# Side-chain replacements in a minibinder against a WXG domain protein

The target is a WXG domain protein.

Target sequence: MGAVNPLSVDPVDLHLSADRLETLSRDVAAAHSRANARIESATAGWVGASGDSLKSLLSDLQKQTKDLCADLSHDSSAYRRIANGYDSMDDQQAEYFIKFRQALP

Starting binder sequence: MREEERRELERLLREIEEAARRNPDSDAPRKVRQFRAGVDVAYEIEDDPFGEEYAQAILNFGHEAIRELS

This is the structural model for those sequences.
Amino acid sequence: MGAVNPLSVDPVDLHLSADRLETLSRDVAAAHSRANARIESATAGWVGASGDSLKSLLSDLQKQTKDLCADLSHDSSAYRRIANGYDSMDDQQAEYFIKFRQALP
Amino acid sequence: MREEERRELERLLREIEEAARRNPDSDAPRKVRQFRAGVDVAYEIEDDPFGEEYAQAILNFGHEAIRELS
């Protein structure tokens, strides 16, 4: 019996969520880097207001991507930390609950 | 990408190409190639993170380019 408490969070699910957030952060960063480089290359040397506006929009998207990736990494770390806390506490509680279950009919 | 956005990108391509034909000695042929390349990227990444934002950026670029080529 894992450390599952029917009325609380399953630590395995928290670890999986942290893994998903780390993967998402890497995927977002890679997708942005690929897309930005291709658009910049395709529009290189475009002069005028439209070119300046595009560069500004791409710079804004780069900043938004960095902020999103930082948030995802922060949330992943938070989920990991919470899961580790449940793992430690859960070992002690599981010992207790096993003894109580064995005493019941 | 939304269907309305795809239709608008293709309309802008036709207008920019037509403007280039009217003014073949200008920067317009190069700008047509560059805008088409941007549209191709927008299609390719439409399902990626920020795909919609890139589509909007290319739409805005196309609208500005029409004004500059007019």
């Amino acid at each position: 019996m894992g450390a599952v408490n029917p009325l609380s969070v399953d630590p395995v699910d928290l670890h999986l969520s942290a893994d998903r957030l780390e993967t998402l952060s890497r995927d977002v960063a890679a997708a942005h880097s690929r897309a930005n480089a291709r658009i910049e290359s395709a529009t290189a040397g475009w002069v005028g207001a439209s070119g300046d506006s595009l560069k500004s929009l791409l710079s804004d998207l780069q900043k938004q991507t960095k902020d999103l990736c930082a948030d995802l990494s922060h949330d992943s770390s938070a989920y990991r930390r919470i899961a580790n806390g449940y793992d430690s506490m859960d070992d002690q509680q599981a010992e207790y609950f096993i003894k109580f279950r064995q005493a019941l009919p | 990408m939304r269907e309305e956005e795809r239709r608008e990108l293709e309309r802008l391509l036709r207008e920019i190409e037509e403007a280039a034909r009217r003014n073949p000695d200008s920067d317009a042929p190069r700008k047509v190639r560059q805008f088409r390349a941007g549209v191709d990227v927008a299609y390719e990444i439409e399902d990626d993170p920020f795909g919609e934002e890139y589509a909007q950026a290319i739409l805005n670029f196309g609208h500005e380019a029409i004004r500059e080529l007019s």

All structures and binding outcomes described here come from computation, and none has been measured.

## 1. Variant F50L

F50L replaces a binder loop residue, Phe50, with the smaller, nonaromatic leucine. The starting design cannot be placed reliably on the target, so Phe50 has no assignable contacts. The replacement is predicted to destabilize the complex. The variant's placement is also uncertain, which leaves the decline without a structural explanation. The starting design remains the parent sequence, the best so far and the basis for the next variant.

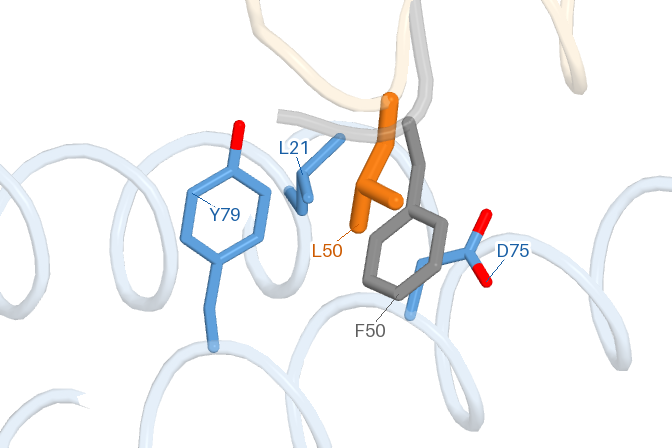
F50L near target Leu21, Asp75 and Tyr79, with the old binder laid onto the new pose, the old side chain in gray, the new one in orange and target residues in blue. Dashes in these pictures mark polar contacts in a single prediction; the text follows the consensus of the predictions, so the two can differ.

## 2. Variant E64V

E64V exchanges a carboxylate in binder helix 3 for a short, branched hydrocarbon. Glu64 has no dependable partner on the target. According to the prediction, this variant binds worse than the parent sequence and is not kept. Its binding mode is unresolved, so the loss cannot be traced to any contact.

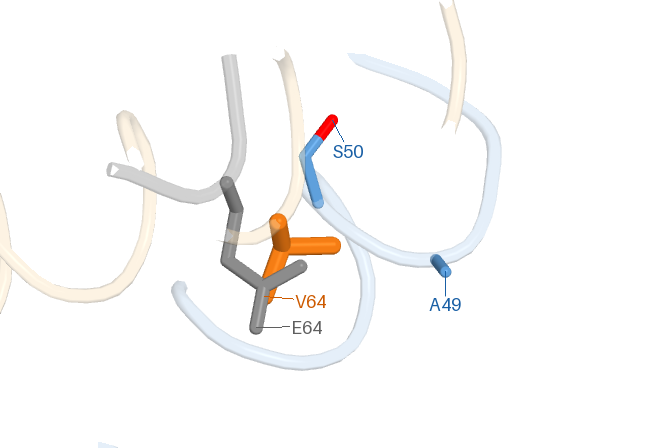
E64V with target Ala49 and Ser50.

## 3. Variant K31V

K31V removes a long, positively charged side chain from binder helix 2, where the contacts of Lys31 are undetermined. With valine here, the modelled complex forms less readily, and the parent sequence stands. No trustworthy interface emerges to show why.

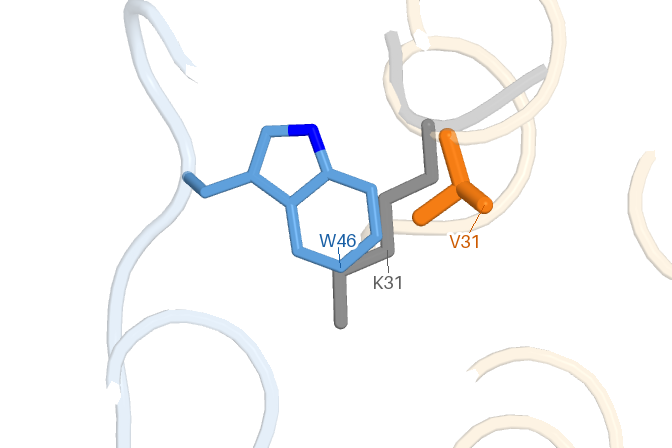
K31V near target Trp46, with the old binder laid onto the new pose.

## 4. Variant E68Q

E68Q converts an acid near the end of binder helix 3 to an amide of similar size. Glu68 has no established contacts. The prediction makes the binder about as good at holding the target as before, and the replacement is not adopted. Removing this charge leaves the binder's placement uncertain.

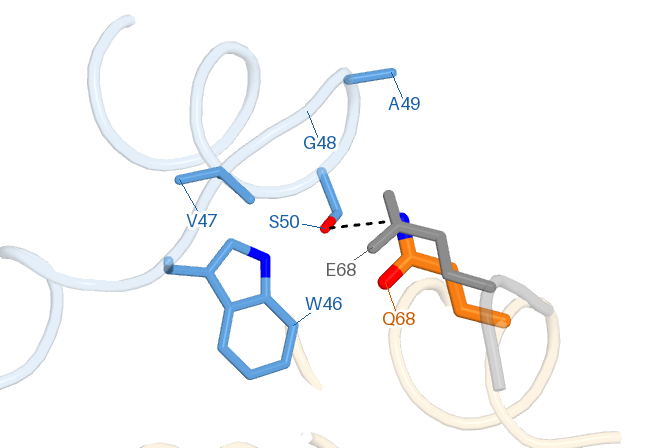
E68Q with target Trp46, Val47, Gly48, Ala49 and Ser50.

## 5. Variant A57L

A57L enlarges a small nonpolar side chain in binder helix 3. What Ala57 touches cannot be determined in the parent sequence. Leucine is computed to destabilize the complex and is discarded. The variant has no well-defined position on the target, so the cause is unknown.

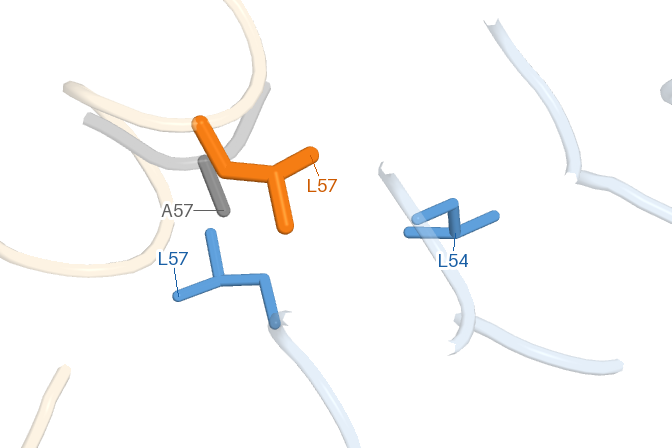
A57L with target Leu54 and Leu57.

## 6. Variant G38K

G38K adds a long, positively charged side chain to binder helix 2, where Gly38 has no reliable contacts. The variant is predicted to bind worse than the parent sequence, which is retained. Lysine generally suits a helix better than glycine does, but that advantage does not produce a defined interface here.

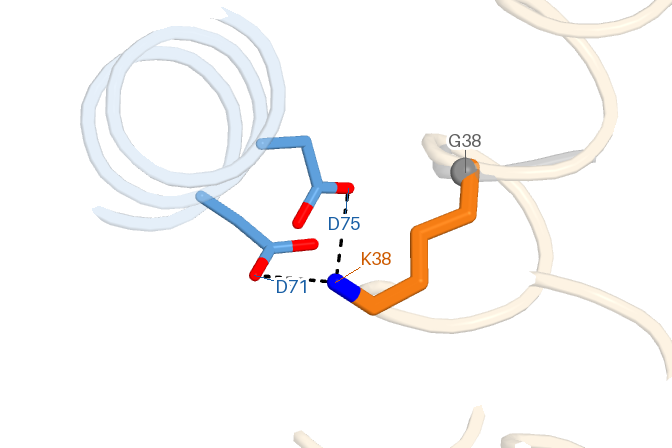
G38K near target Asp71 and Asp75, with the old binder laid onto the new pose.

## 7. Variant E64Y

E64Y puts a large aromatic side chain in binder helix 3 in place of Glu64, whose partners are undetermined. Upon this replacement, the predicted complex forms less readily, and the parent sequence is unchanged. The binding mode is again unclear. Both valine and tyrosine fare worse than glutamate, which may indicate a preference for a flexible polar residue, although no contacts support that inference at this stage.

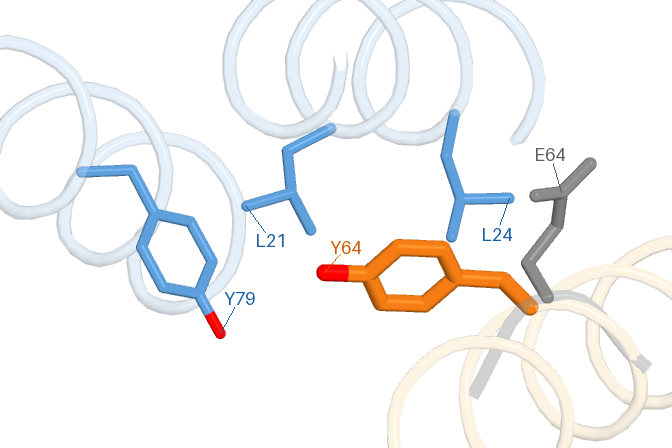
E64Y near target Leu21, Leu24 and Tyr79, with the old binder laid onto the new pose.

## 8. Variant G38V

G38V adds a compact, branched nonpolar side chain to binder helix 2, where Gly38 has no reliable contacts. According to the prediction, it makes the binder far better at holding the target, and this variant becomes the parent sequence.

The binder now takes up a well-defined position, with Val38 resting against target Ile39. Valine probably fills a space that glycine leaves empty, burying hydrocarbon against hydrocarbon. The earlier decline with lysine fits this reading, since a long, charged side chain is poorly suited to a close nonpolar contact.

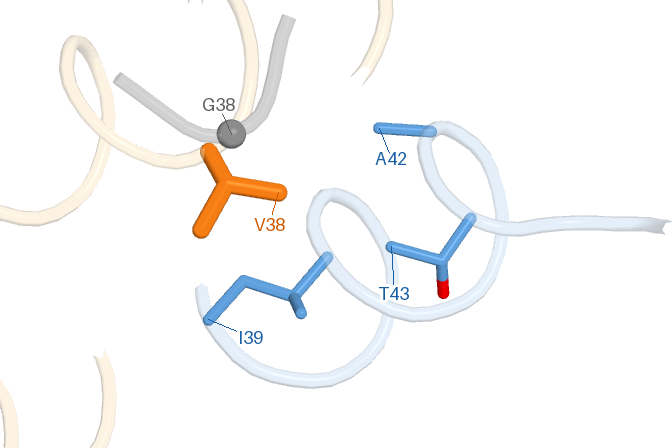
G38V with target Ile39, Ala42 and Thr43.

## 9. Variant F61I

F61I replaces an aromatic ring in binder helix 3 with a smaller, branched side chain. Phe61 lies against target Thr43, Trp46, Ser50 and Leu54. The replacement destabilizes the predicted complex and is not carried forward.

Ile61 keeps Trp46, Ser50 and Leu54 and reaches Ser53, but loses Thr43. Elsewhere, binder Phe35 meets target Trp46, binder Val38 meets target Leu54, and binder Asp48 forms a hydrogen bond to target His32. Binder Ile45, Pro49 and Phe50 separate from target Ala35, Val28 and Thr65, respectively. Isoleucine probably fills this site less completely than the broad ring, and the resulting rearrangement does not compensate.

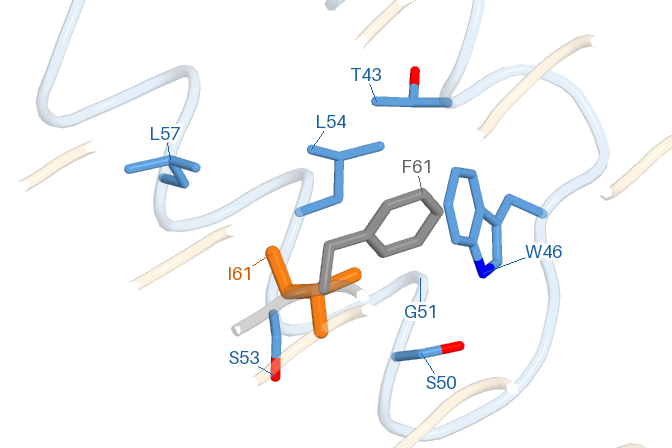
F61I with target Thr43, Trp46, Ser50, Ser53, Leu54 and neighboring residues.

## 10. Variant F50D

F50D places a short, negatively charged side chain in the binder loop, where Phe50 contacts target His32, Gln64, Thr65 and Leu68. The variant is predicted to bind about as well as the parent sequence and is not adopted.

Asp50 retains only His32. Binder Ile45 also loses target Ala35, and binder Tyr54 loses target Leu58. That so much contact can go at no clear cost suggests the ring contributes little overall, perhaps because this loop position is exposed enough to tolerate a charge.

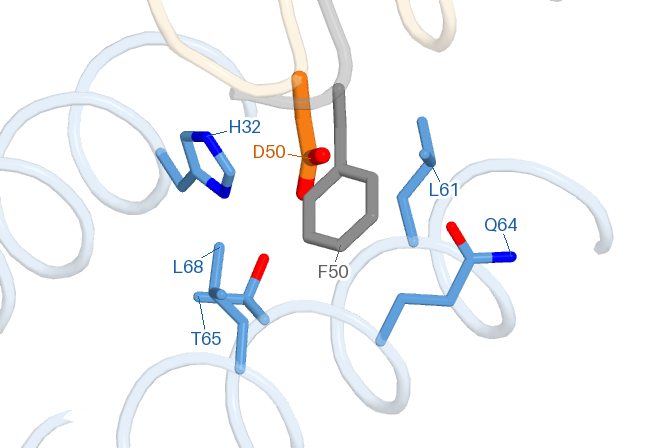
F50D with target His32, Leu61, Gln64, Thr65 and Leu68.

## 11. Variant F61E

F61E introduces a carboxylate into binder helix 3, where Phe61 touches target Thr43, Trp46, Ser50 and Leu54. With glutamate, the modelled complex forms far less readily, and the parent sequence is retained.

The binder can no longer be positioned with confidence. A charge beside target Trp46 and Leu54 would probably have to shed water without finding a compensating partner. The order of phenylalanine, then isoleucine, then glutamate suggests that this site needs nonpolar character first and also benefits from a large ring.

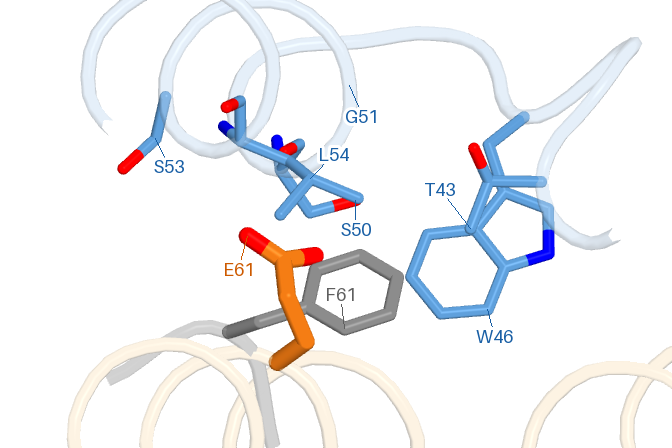
F61E with target Thr43, Trp46, Ser50, Leu54 and neighboring residues.

## 12. Variant A57M

A57M extends a methyl group in binder helix 3 into a long, flexible nonpolar side chain. Ala57 touches target Leu57. The binder is predicted to be no better or worse at holding the target, and alanine stays.

Met57 spans target Leu54, Leu57, Leu58 and Leu61. Binder Pro49 gains target Ala31, binder Phe50 gains target Leu61, and binder Tyr54 gains a hydrogen bond to target His32. In exchange, binder Val41, Phe50 and Tyr54 lose target Ala35, Gln64 and Leu58, respectively. The added bulk seems to redistribute packing without improving it. Leucine brought no benefit here either, although it was tried before the binder had a defined position.

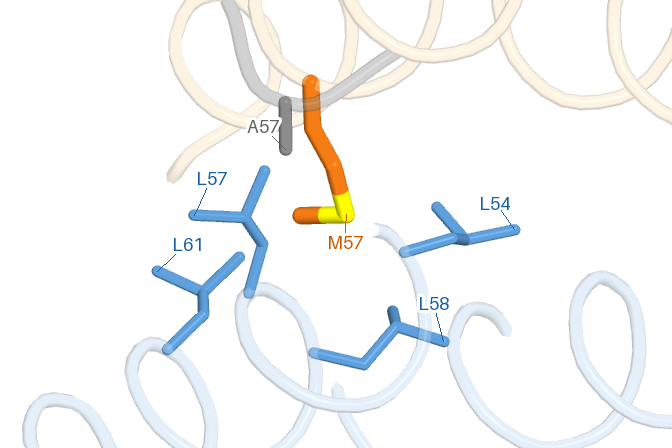
A57M with target Leu54, Leu57, Leu58 and Leu61.

## 13. Variant R30Y

R30Y exchanges a positively charged side chain in binder helix 2 for an aromatic one. Arg30 only grazes Ala44 and Gly45 in the target's loop. The replacement leaves the computed stability of the complex essentially unchanged and is not kept. Tyr30 makes just a glancing contact with Ala44, so the position probably lies too near the edge of the interface for a ring to bury much surface.

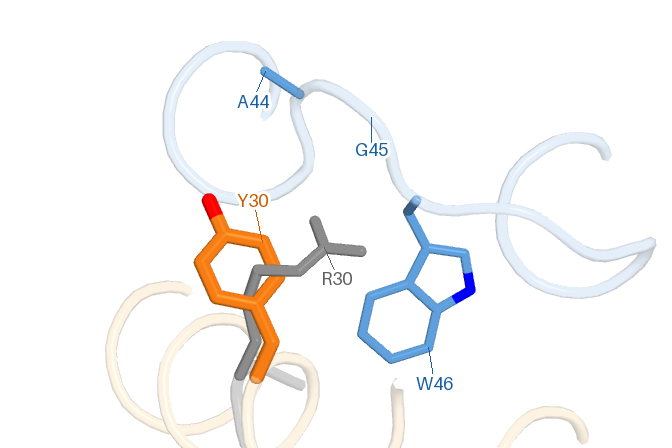
R30Y with target Ala44, Gly45 and Trp46.

## 14. Variant F50L

F50L puts leucine in the binder loop, this time in a parent sequence containing Val38. Phe50 sits against target His32, Gln64, Thr65 and Leu68. According to the prediction, the variant binds better than the parent sequence and takes its place.

Leu50 keeps His32, Gln64 and Thr65 but gives up Leu68, while binder Tyr54 loses target Leu58. The contacts alone do not explain the gain. Leucine may fit more comfortably than the ring while preserving packing that aspartate sacrifices. The same replacement was unfavorable in the starting design, so its benefit appears to depend on the interface established with Val38.

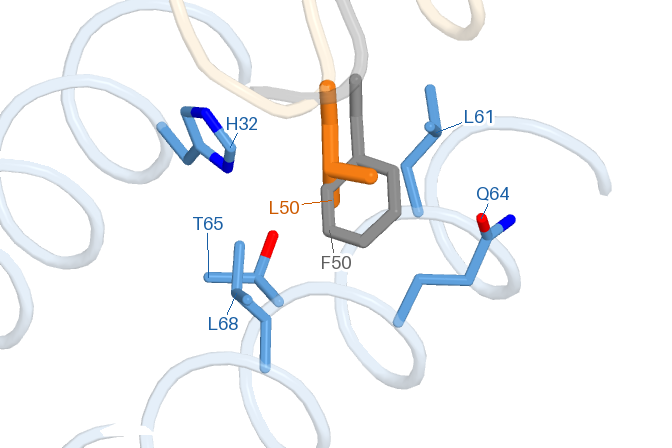
F50L with target His32, Leu61, Gln64, Thr65 and Leu68.

## 15. Variant E44L

E44L replaces an acid in binder helix 2 with a nonpolar side chain. Glu44 forms a salt bridge with target Arg38. The predicted complex forms about as readily as before, and the parent sequence stands.

Leu44 lies against Arg38, and binder Glu53 loses contact with target Leu61. Arginine offers a hydrocarbon stem as well as a charged tip, so nonpolar contact may substitute for the salt bridge, which often contributes little when exposed to water.

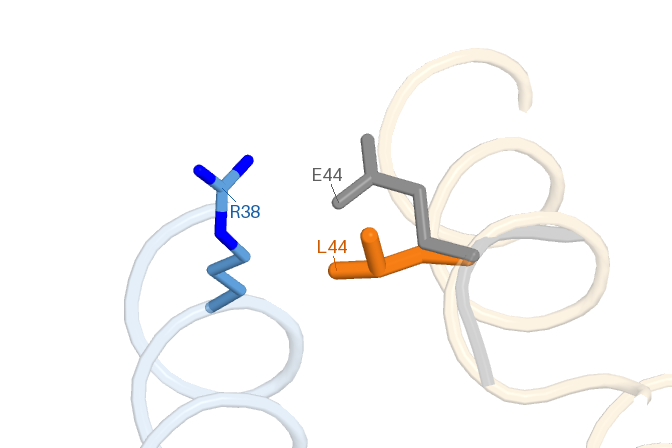
E44L with target Arg38.

## 16. Variant N60K

N60K exchanges a short amide in binder helix 3 for a longer, positively charged side chain. Asn60 contacts target Leu57. The prediction leaves the binder about equally able to hold the target, and asparagine is retained. Lys60 also touches Leu57, while binder Glu53 loses target Leu61. Either residue can probably rest on the leucine while keeping its polar end in water.

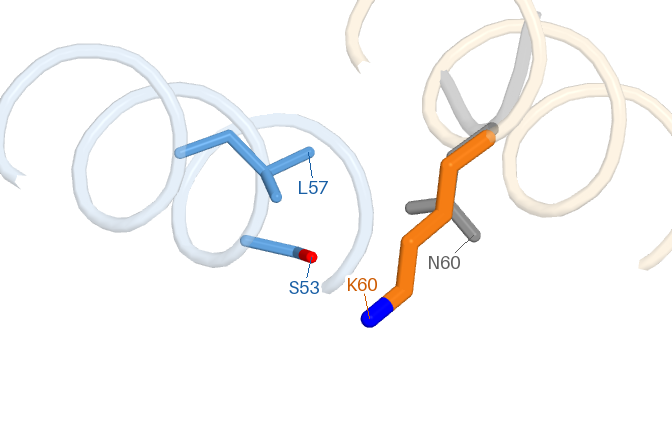
N60K with target Ser53 and Leu57.

## 17. Variant R30K

R30K keeps the positive charge at this position in binder helix 2 but replaces the guanidinium group with an amine. In the current parent sequence, Arg30 donates a hydrogen bond to the backbone of target Gly45. The replacement has no clear effect on the modelled stability of the complex and is not adopted.

Lys30 lacks that bond and only brushes Ala44. Binder Glu68 gains contact with target Ala49, and binder Glu53 loses target Leu61. Together with the tyrosine result, this suggests that the side chain at position 30 matters little.

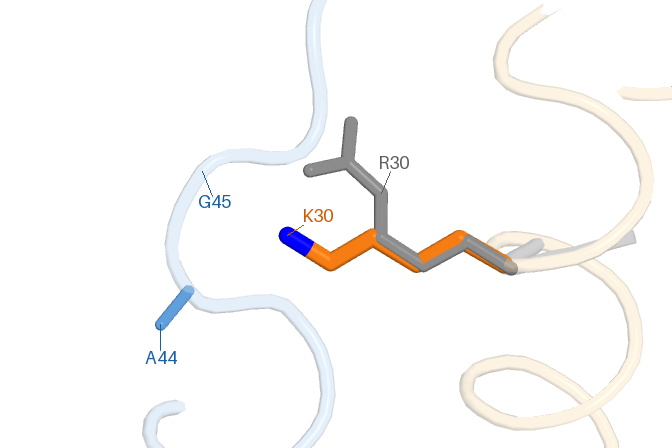
R30K with target Ala44 and Gly45.

## The best design

The best design is G38V+F50L. It has a confidently modelled interface and is predicted to bind far better than the starting design, with the larger step coming from G38V.

Final binder sequence: MREEERRELERLLREIEEAARRNPDSDAPRKVRQFRAVVDVAYEIEDDPLGEEYAQAILNFGHEAIRELS

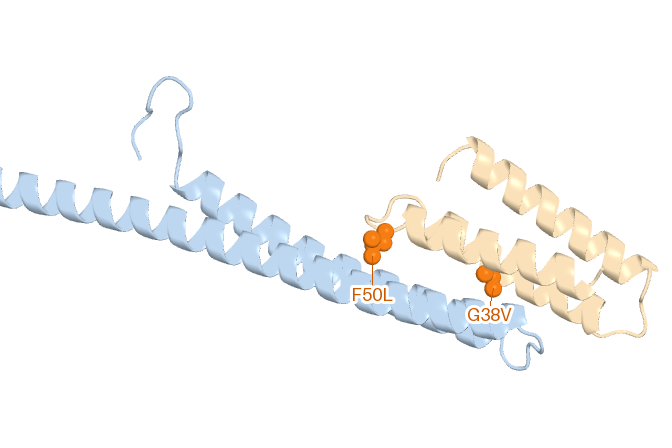
The whole final complex, with the target in pale blue, the binder in pale orange and the side chains that differ from the start as orange spheres.

## What the predictions favor for this target

The predictions favor a binder that covers the nonpolar surface of the target's helices and the intervening loop around Trp46. Binder positions 38 and 61 matter most clearly. Position 38 favors a compact nonpolar side chain, valine, against target Ile39. Position 61 favors a large hydrophobic ring against target Thr43, Trp46, Ser50 and Leu54. Once Val38 is present, leucine is preferred at binder position 50, beside target His32, Gln64 and Thr65.

Binder Val41 and Tyr54 extend the packing over target Ala35 and Ile39, and Tyr54 forms hydrogen bonds with target His32 and Asn36, although neither position was varied. Polar binder residues add further hydrogen bonds: Lys31 to the backbone of target Val47, Gln34 to the backbone of Ala42 and Ala44, Glu64 to Ser53, and Glu68 to Ala49 and Ser50. The evidence for their importance is weaker, since Gln34 was never replaced and the others were tested only before the interface was defined.

The predictions argue against glycine or lysine at binder position 38, and against a smaller side chain or, above all, a negative charge at position 61. Extra bulk at position 57 brings no predicted gain, and positions 30, 44 and 60 tolerate the replacements tried without benefiting from them. A good nonpolar fit at the central positions appears to matter more than adding contacts.